A nanobody against a Hymenobacteraceae lysozyme

The surface this nanobody covered on a Hymenobacteraceae lysozyme was built largely from loops, with exposed aromatic rings lying among charged side chains. All structures and effects on binding here were computed rather than measured, and they may be mistaken.

The target sequence: MAAALFTFCLTLLSAGSDPSAYLHGIDVSRYQKEVDWKHVKESNINFAFIKATEGDFLKDPFFDRNWEHSRQQGIKRGAYHYYLPWVNVDQQIELFKNTVTLQPGDLAPVLDVETFAQDVSDAQMRNDVRLWLTSIEKHYGVKPIIYTYQKFYDLKLRGHFPGYHFWIARYQNEEPSTHPKDKMAFWQYSEKGIVKGIESPVDVNWFYGDLEDLSTFCVPAPAEQPAPATVIAQTK

The starting binder: QLQLVESGGGLVQAGGSLRLSCTASGSYRNMGWFRQGPGKEREFVAYIYADDGSPYYADSVKGRFTISRDNAKNTLYLQMNSLKSEDTAVYYCAALTDSDEPEYVWGKGTRVTVSS

Numbering runs sequentially along each chain, without an antibody scheme. At the outset, the binder's D51 and D52 formed salt bridges with target R30 and K33, while its Y49 and Y56 rested against target L58. In the binder's third variable loop, E101 paired with target K151, P102 and Y104 made backbone hydrogen bonds to target F116, and W106 lay against target W86.

Trial 1. The binder replacement Y104L was predicted to be severely damaging. The tyrosine had touched target L84, W86 and T115 while its backbone bonded to F116. With leucine, the binder could not be placed reliably, so there were no new contacts to explain why this side chain fared so poorly.

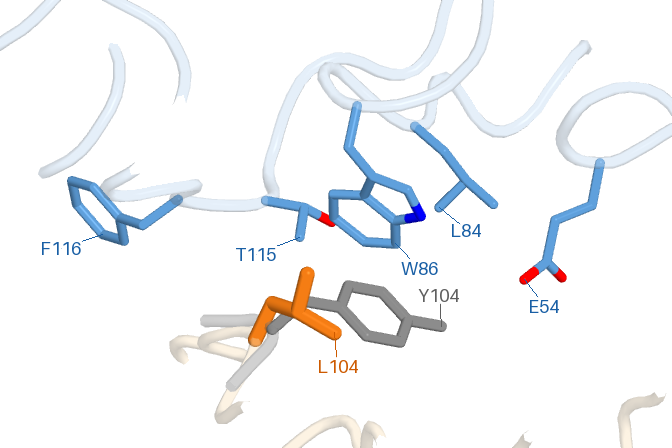
Y104L beside target L84, W86, T115 and F116, with the old side chain gray, the new one orange and target residues blue. The close-ups each come from a single predicted structure, whose polar contacts are dashed; the text counts only contacts that most of the models share.

Trial 2. Together, Y49W and D52Y were expected to reduce affinity greatly. Binder Y49 had lain against target R30 and L58, and D52 had paired with target R30 and K33. No dependable binding arrangement remained. Added bulk or lost charge could have been responsible, but the pair did not separate them.

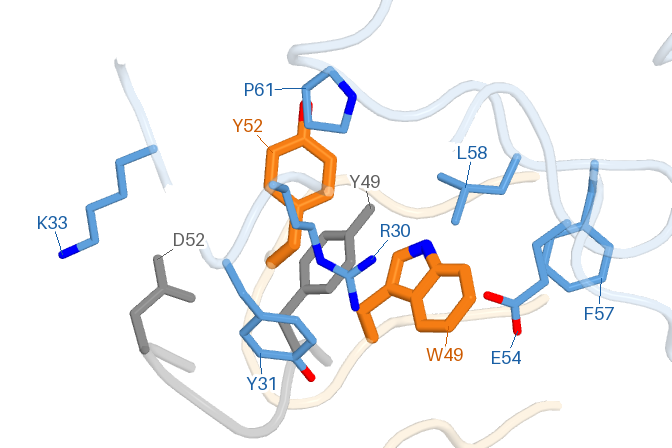
Y49W and D52Y near target R30, Y31, K33 and L58.

Trial 3. Predicted affinity was far lower with D52T and S54D, and the binder's position became uncertain. Threonine removed the charge facing target R30 and K33, while the new aspartate replaced a serine that had only grazed R30. Perhaps an acid two positions along could not substitute for the original.

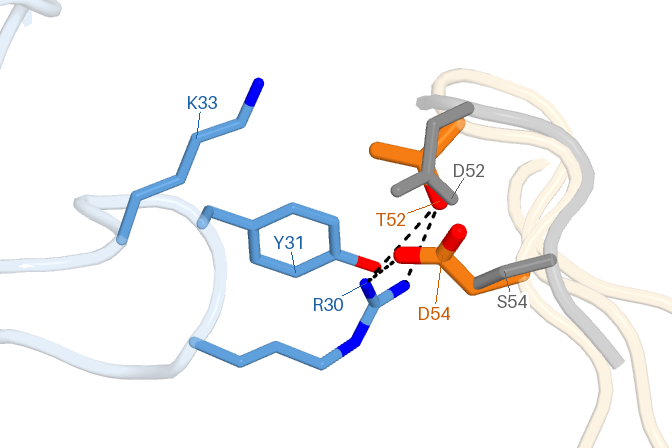
D52T and S54D with target R30, Y31 and K33.

Trial 4. Y104V was predicted to be beneficial and became the baseline. Valine kept the backbone bond to target F116 and the contact with W86, exchanging L84 and T115 for A117. Elsewhere, binder E41 and E103 gained hydrogen bonds to target N88 and Q118, respectively, and binder R42 paired with target D119, while binder F34 and Y56 left target F57. A short side chain branching near the backbone may have let the binder settle in a way leucine did not.

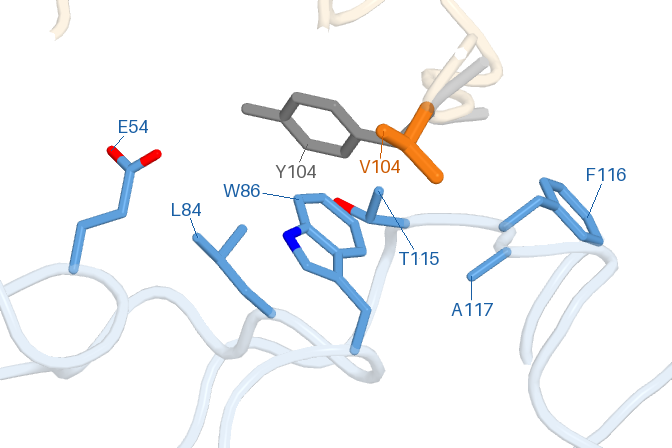
Y104V among target L84, W86, T115, F116 and A117.

Trial 5. D51I with D100P was expected to enhance affinity, and both were carried forward. Isoleucine gave up a salt bridge to target R30 but stayed against the ring of Y31, a reasonable partner for a nonpolar group. Proline removed a negative charge near target E191 and only brushed Y149. Binder N30 and Y56 gained hydrogen bonds to target E54 and R30, respectively, and binder F34 reached target V87. Relief of repulsion was a plausible contributor, though neither replacement was tested alone.

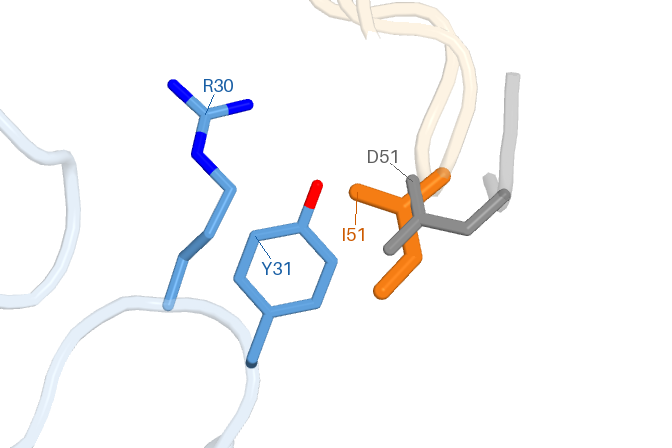
D51I beside target R30 and Y31.

Trial 6. E101S was predicted to be neutral, leaving the baseline unchanged. Glutamate had touched target Y149 and formed a salt bridge with K151, whereas serine touched F116. The bond from binder N30 to target E54 also disappeared. The salt bridge seemed dispensable, as can happen when water competes for both charges.

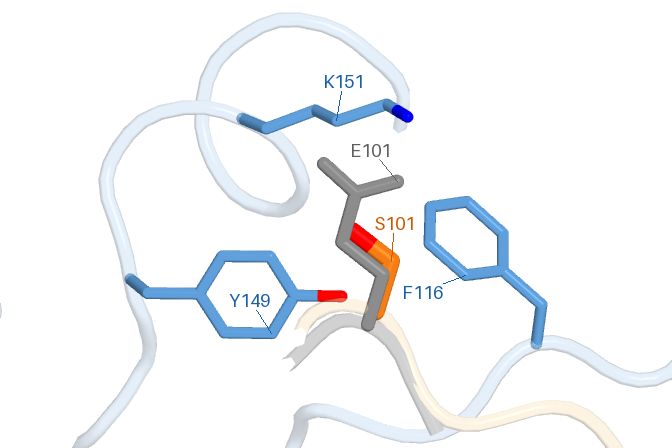
E101S with target F116, Y149 and K151.

Trial 7. The combination of E101Y and V104F was predicted to be very harmful. Tyrosine stayed against target Y149 and K151 without the salt bridge. Phenylalanine retained target W86 and the F116 backbone bond but lost A117. Binder R29, N30 and F34 also parted from target Y82, E54 and V87, respectively. The larger rings may have shifted the fit, though their separate effects were unknown.

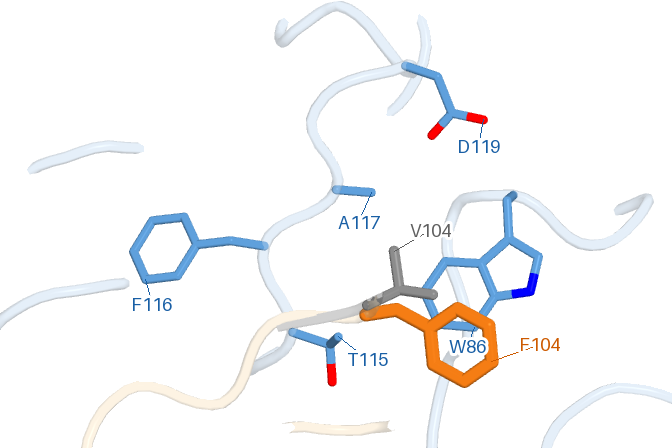
V104F near target W86, F116 and A117.

Trial 8. On its own, Y49W lowered predicted affinity. Tryptophan still met target R30 and L58, but lacked the tyrosine's contact with Y31 and its hydrogen bonds to target K51 and E54. Binder N30, F34 and L96 lost their respective contacts with target E54, V87 and Y82. The double ring was possibly too bulky for this space.

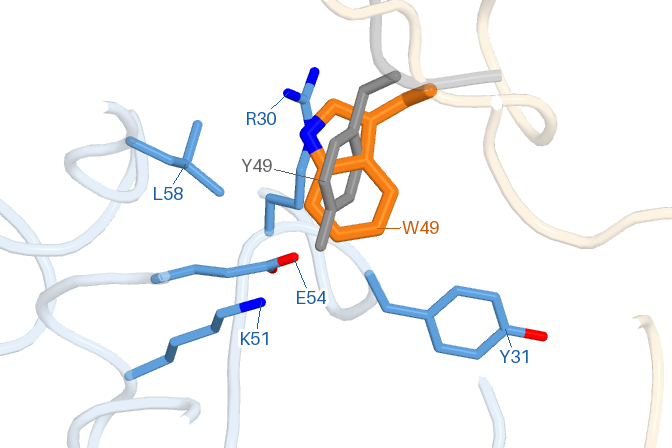
Y49W among target R30, Y31, K51, E54 and L58.

Trial 9. Pairing Y47F with D52Y was predicted to be strongly deleterious. Binder Y47 had leaned on target F57, and D52 had held a salt bridge to target R30. The variant found no convincing placement. As in trials 2 and 3, the aspartate was missing, which cast suspicion on its loss without isolating it.

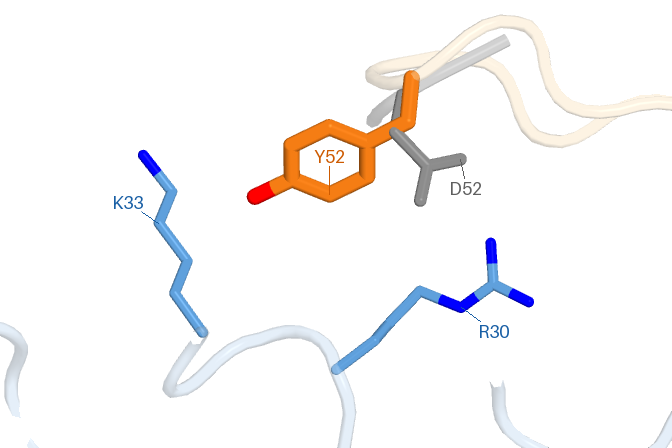
D52Y near target R30 and K33, with the variant overlaid on the earlier design's pose.

Trial 10. A50V was predicted to be advantageous and joined the baseline. Neither alanine nor valine touched the target consistently, so the contacts did not explain the gain. An effect on the binder's own loop was one possibility. The three contacts that binder N30, F34 and L96 had lost in trial 8 vanished here too, suggesting that they were not essential.

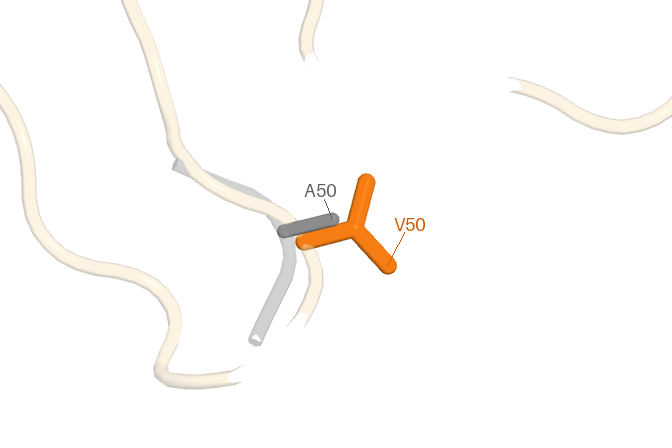
A50V, with no target residue near enough to draw.

Trial 11. Y49R and P102E together were expected to reduce affinity sharply. Binder Y49 had sat among target R30, Y31, K51, E54 and L58, while P102 had touched target E114 and bonded to the F116 backbone. No trustworthy complex emerged. Arginine near target R30 and K51, or glutamate near E114, might have caused repulsion, and losing proline might have loosened the loop.

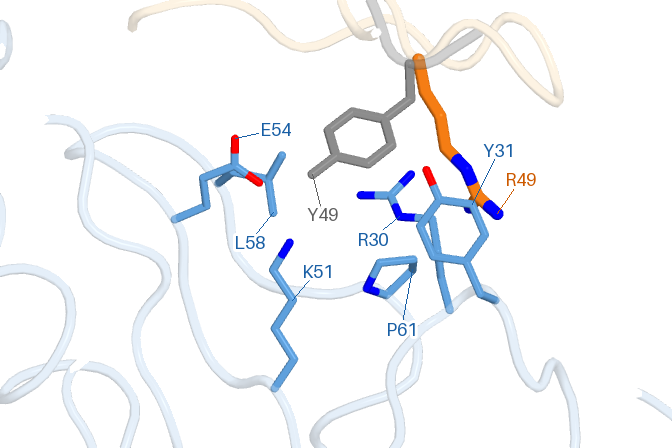
Y49R near target R30, K51 and E54, with the variant superimposed on the earlier design's pose.

Trial 12. Y49V was predicted to be tolerated, with no clear gain, and was not kept. Of the tyrosine's partners, valine retained only target R30. However, binder Y47 picked up a hydrogen bond to target E54 and contact with L58. Binder L96 returned to target Y82, while W106 lost its bond to target D119. A neighbour apparently could compensate when position 49 became smaller.

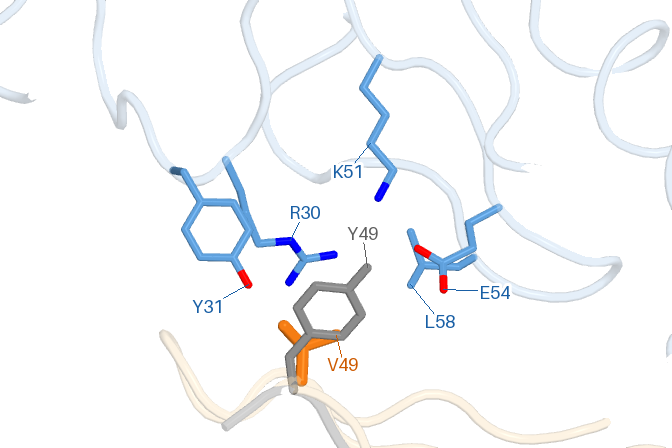
Y49V with target R30, Y31, K51, E54 and L58.

Trial 13. With Y47F and D52N, predicted affinity was much lower. The original residues had met target F57 and R30, respectively, and the variant had no reliable orientation. Asparagine resembles aspartate in size but is uncharged, which pointed toward a need for the charge, although the missing hydroxyl at binder position 47 could also have mattered.

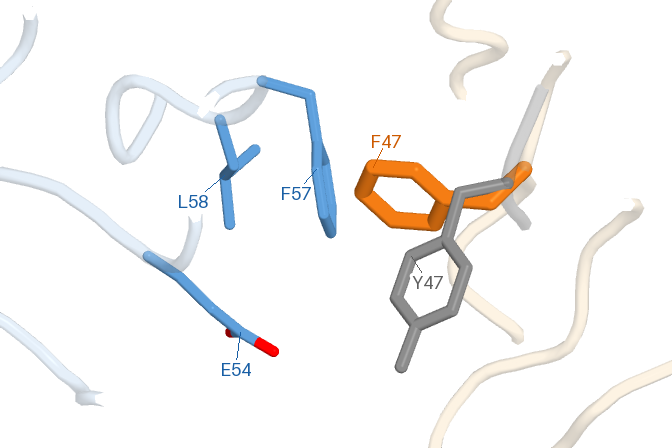
Y47F beside target E54, F57 and L58.

Trial 14. E101S, now on the baseline carrying V50, was predicted to be harmless but no improvement, so glutamate stayed. Serine gave up target K151 and touched F116 and Y149, and binder P102 also reached Y149. Once again, the salt bridge appeared replaceable.

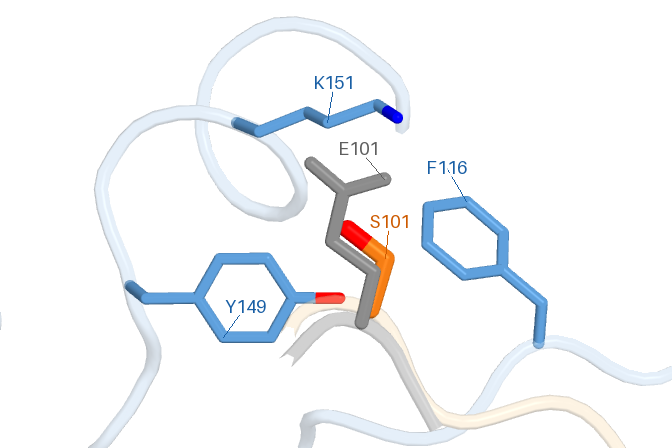
E101S alongside target F116, Y149 and K151.

Trial 15. S54V left predicted affinity about the same and was not adopted. Serine and valine alike made only glancing contact with target R30, so this binder position probably lay too near the rim for the difference to matter.

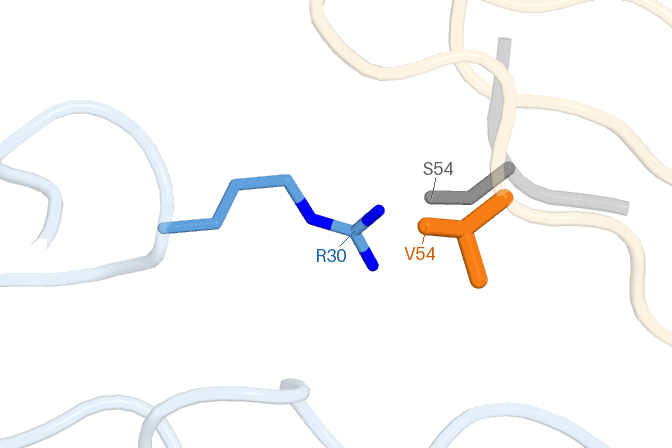
S54V next to target R30.

Trial 16. Y47F combined with Y56G was predicted to be highly damaging. Phenylalanine preserved the contact with target F57, but glycine lost the hydrogen bond to target R30 and the packing against R30 and L58 that binder Y56 had supplied. That loss was the more visible explanation, yet Y47F had appeared only in poorly faring pairs and could not be cleared.

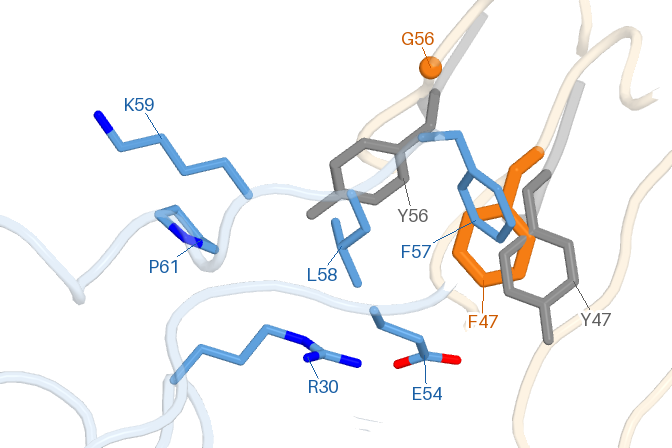
Y56G and Y47F near target R30, E54, F57 and L58.

The best design overall came from trial 10 and carried A50V, D51I, D100P and Y104V. Its predicted affinity was far higher than that of the start, and its interface was modelled with confidence.

The final binder: QLQLVESGGGLVQAGGSLRLSCTASGSYRNMGWFRQGPGKEREFVAYIYVIDGSPYYADSVKGRFTISRDNAKNTLYLQMNSLKSEDTAVYYCAALTDSPEPEVVWGKGTRVTVSS

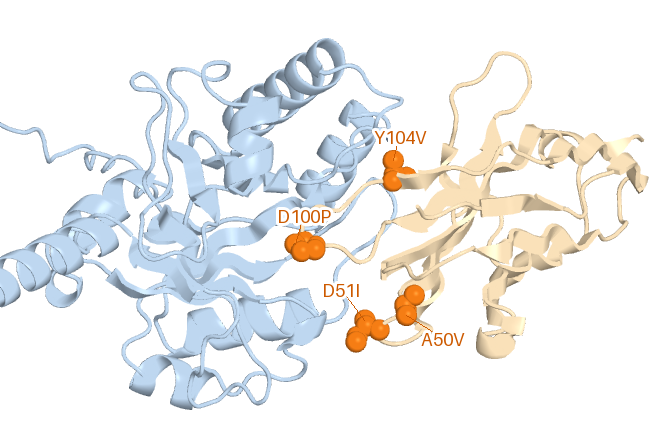
The whole final complex, with the target pale blue, the binder pale orange and side chains that differ from the start as orange spheres.

So what did this target want? The predictions favored a hold on two patches. Around target R30, Y31, F57 and L58, they favored an aspartate at binder position 52 and aromatic residues at 44, 47 and 56, although 44 was never varied and the others changed only in pairs. Binder position 49 accepted tyrosine or valine, 50 preferred valine to alanine, and isoleucine at 51 did well together with proline in place of the acid at 100.

Around target W86 and F116, they favored backbone hydrogen bonds from binder P102 and a compact valine at 104, with binder F34 and W106 against the target's tryptophan and binder R42 paired with target D119. Binder positions 54 and 101 allowed some latitude. The predictions argued against leucine at binder position 104 and tryptophan at 49 and, on the weaker evidence of paired replacements, against removing the binder's D52 charge, Y56 ring or Y47 hydroxyl, adding rings at 101 and 104, or introducing charges at 49 and 102.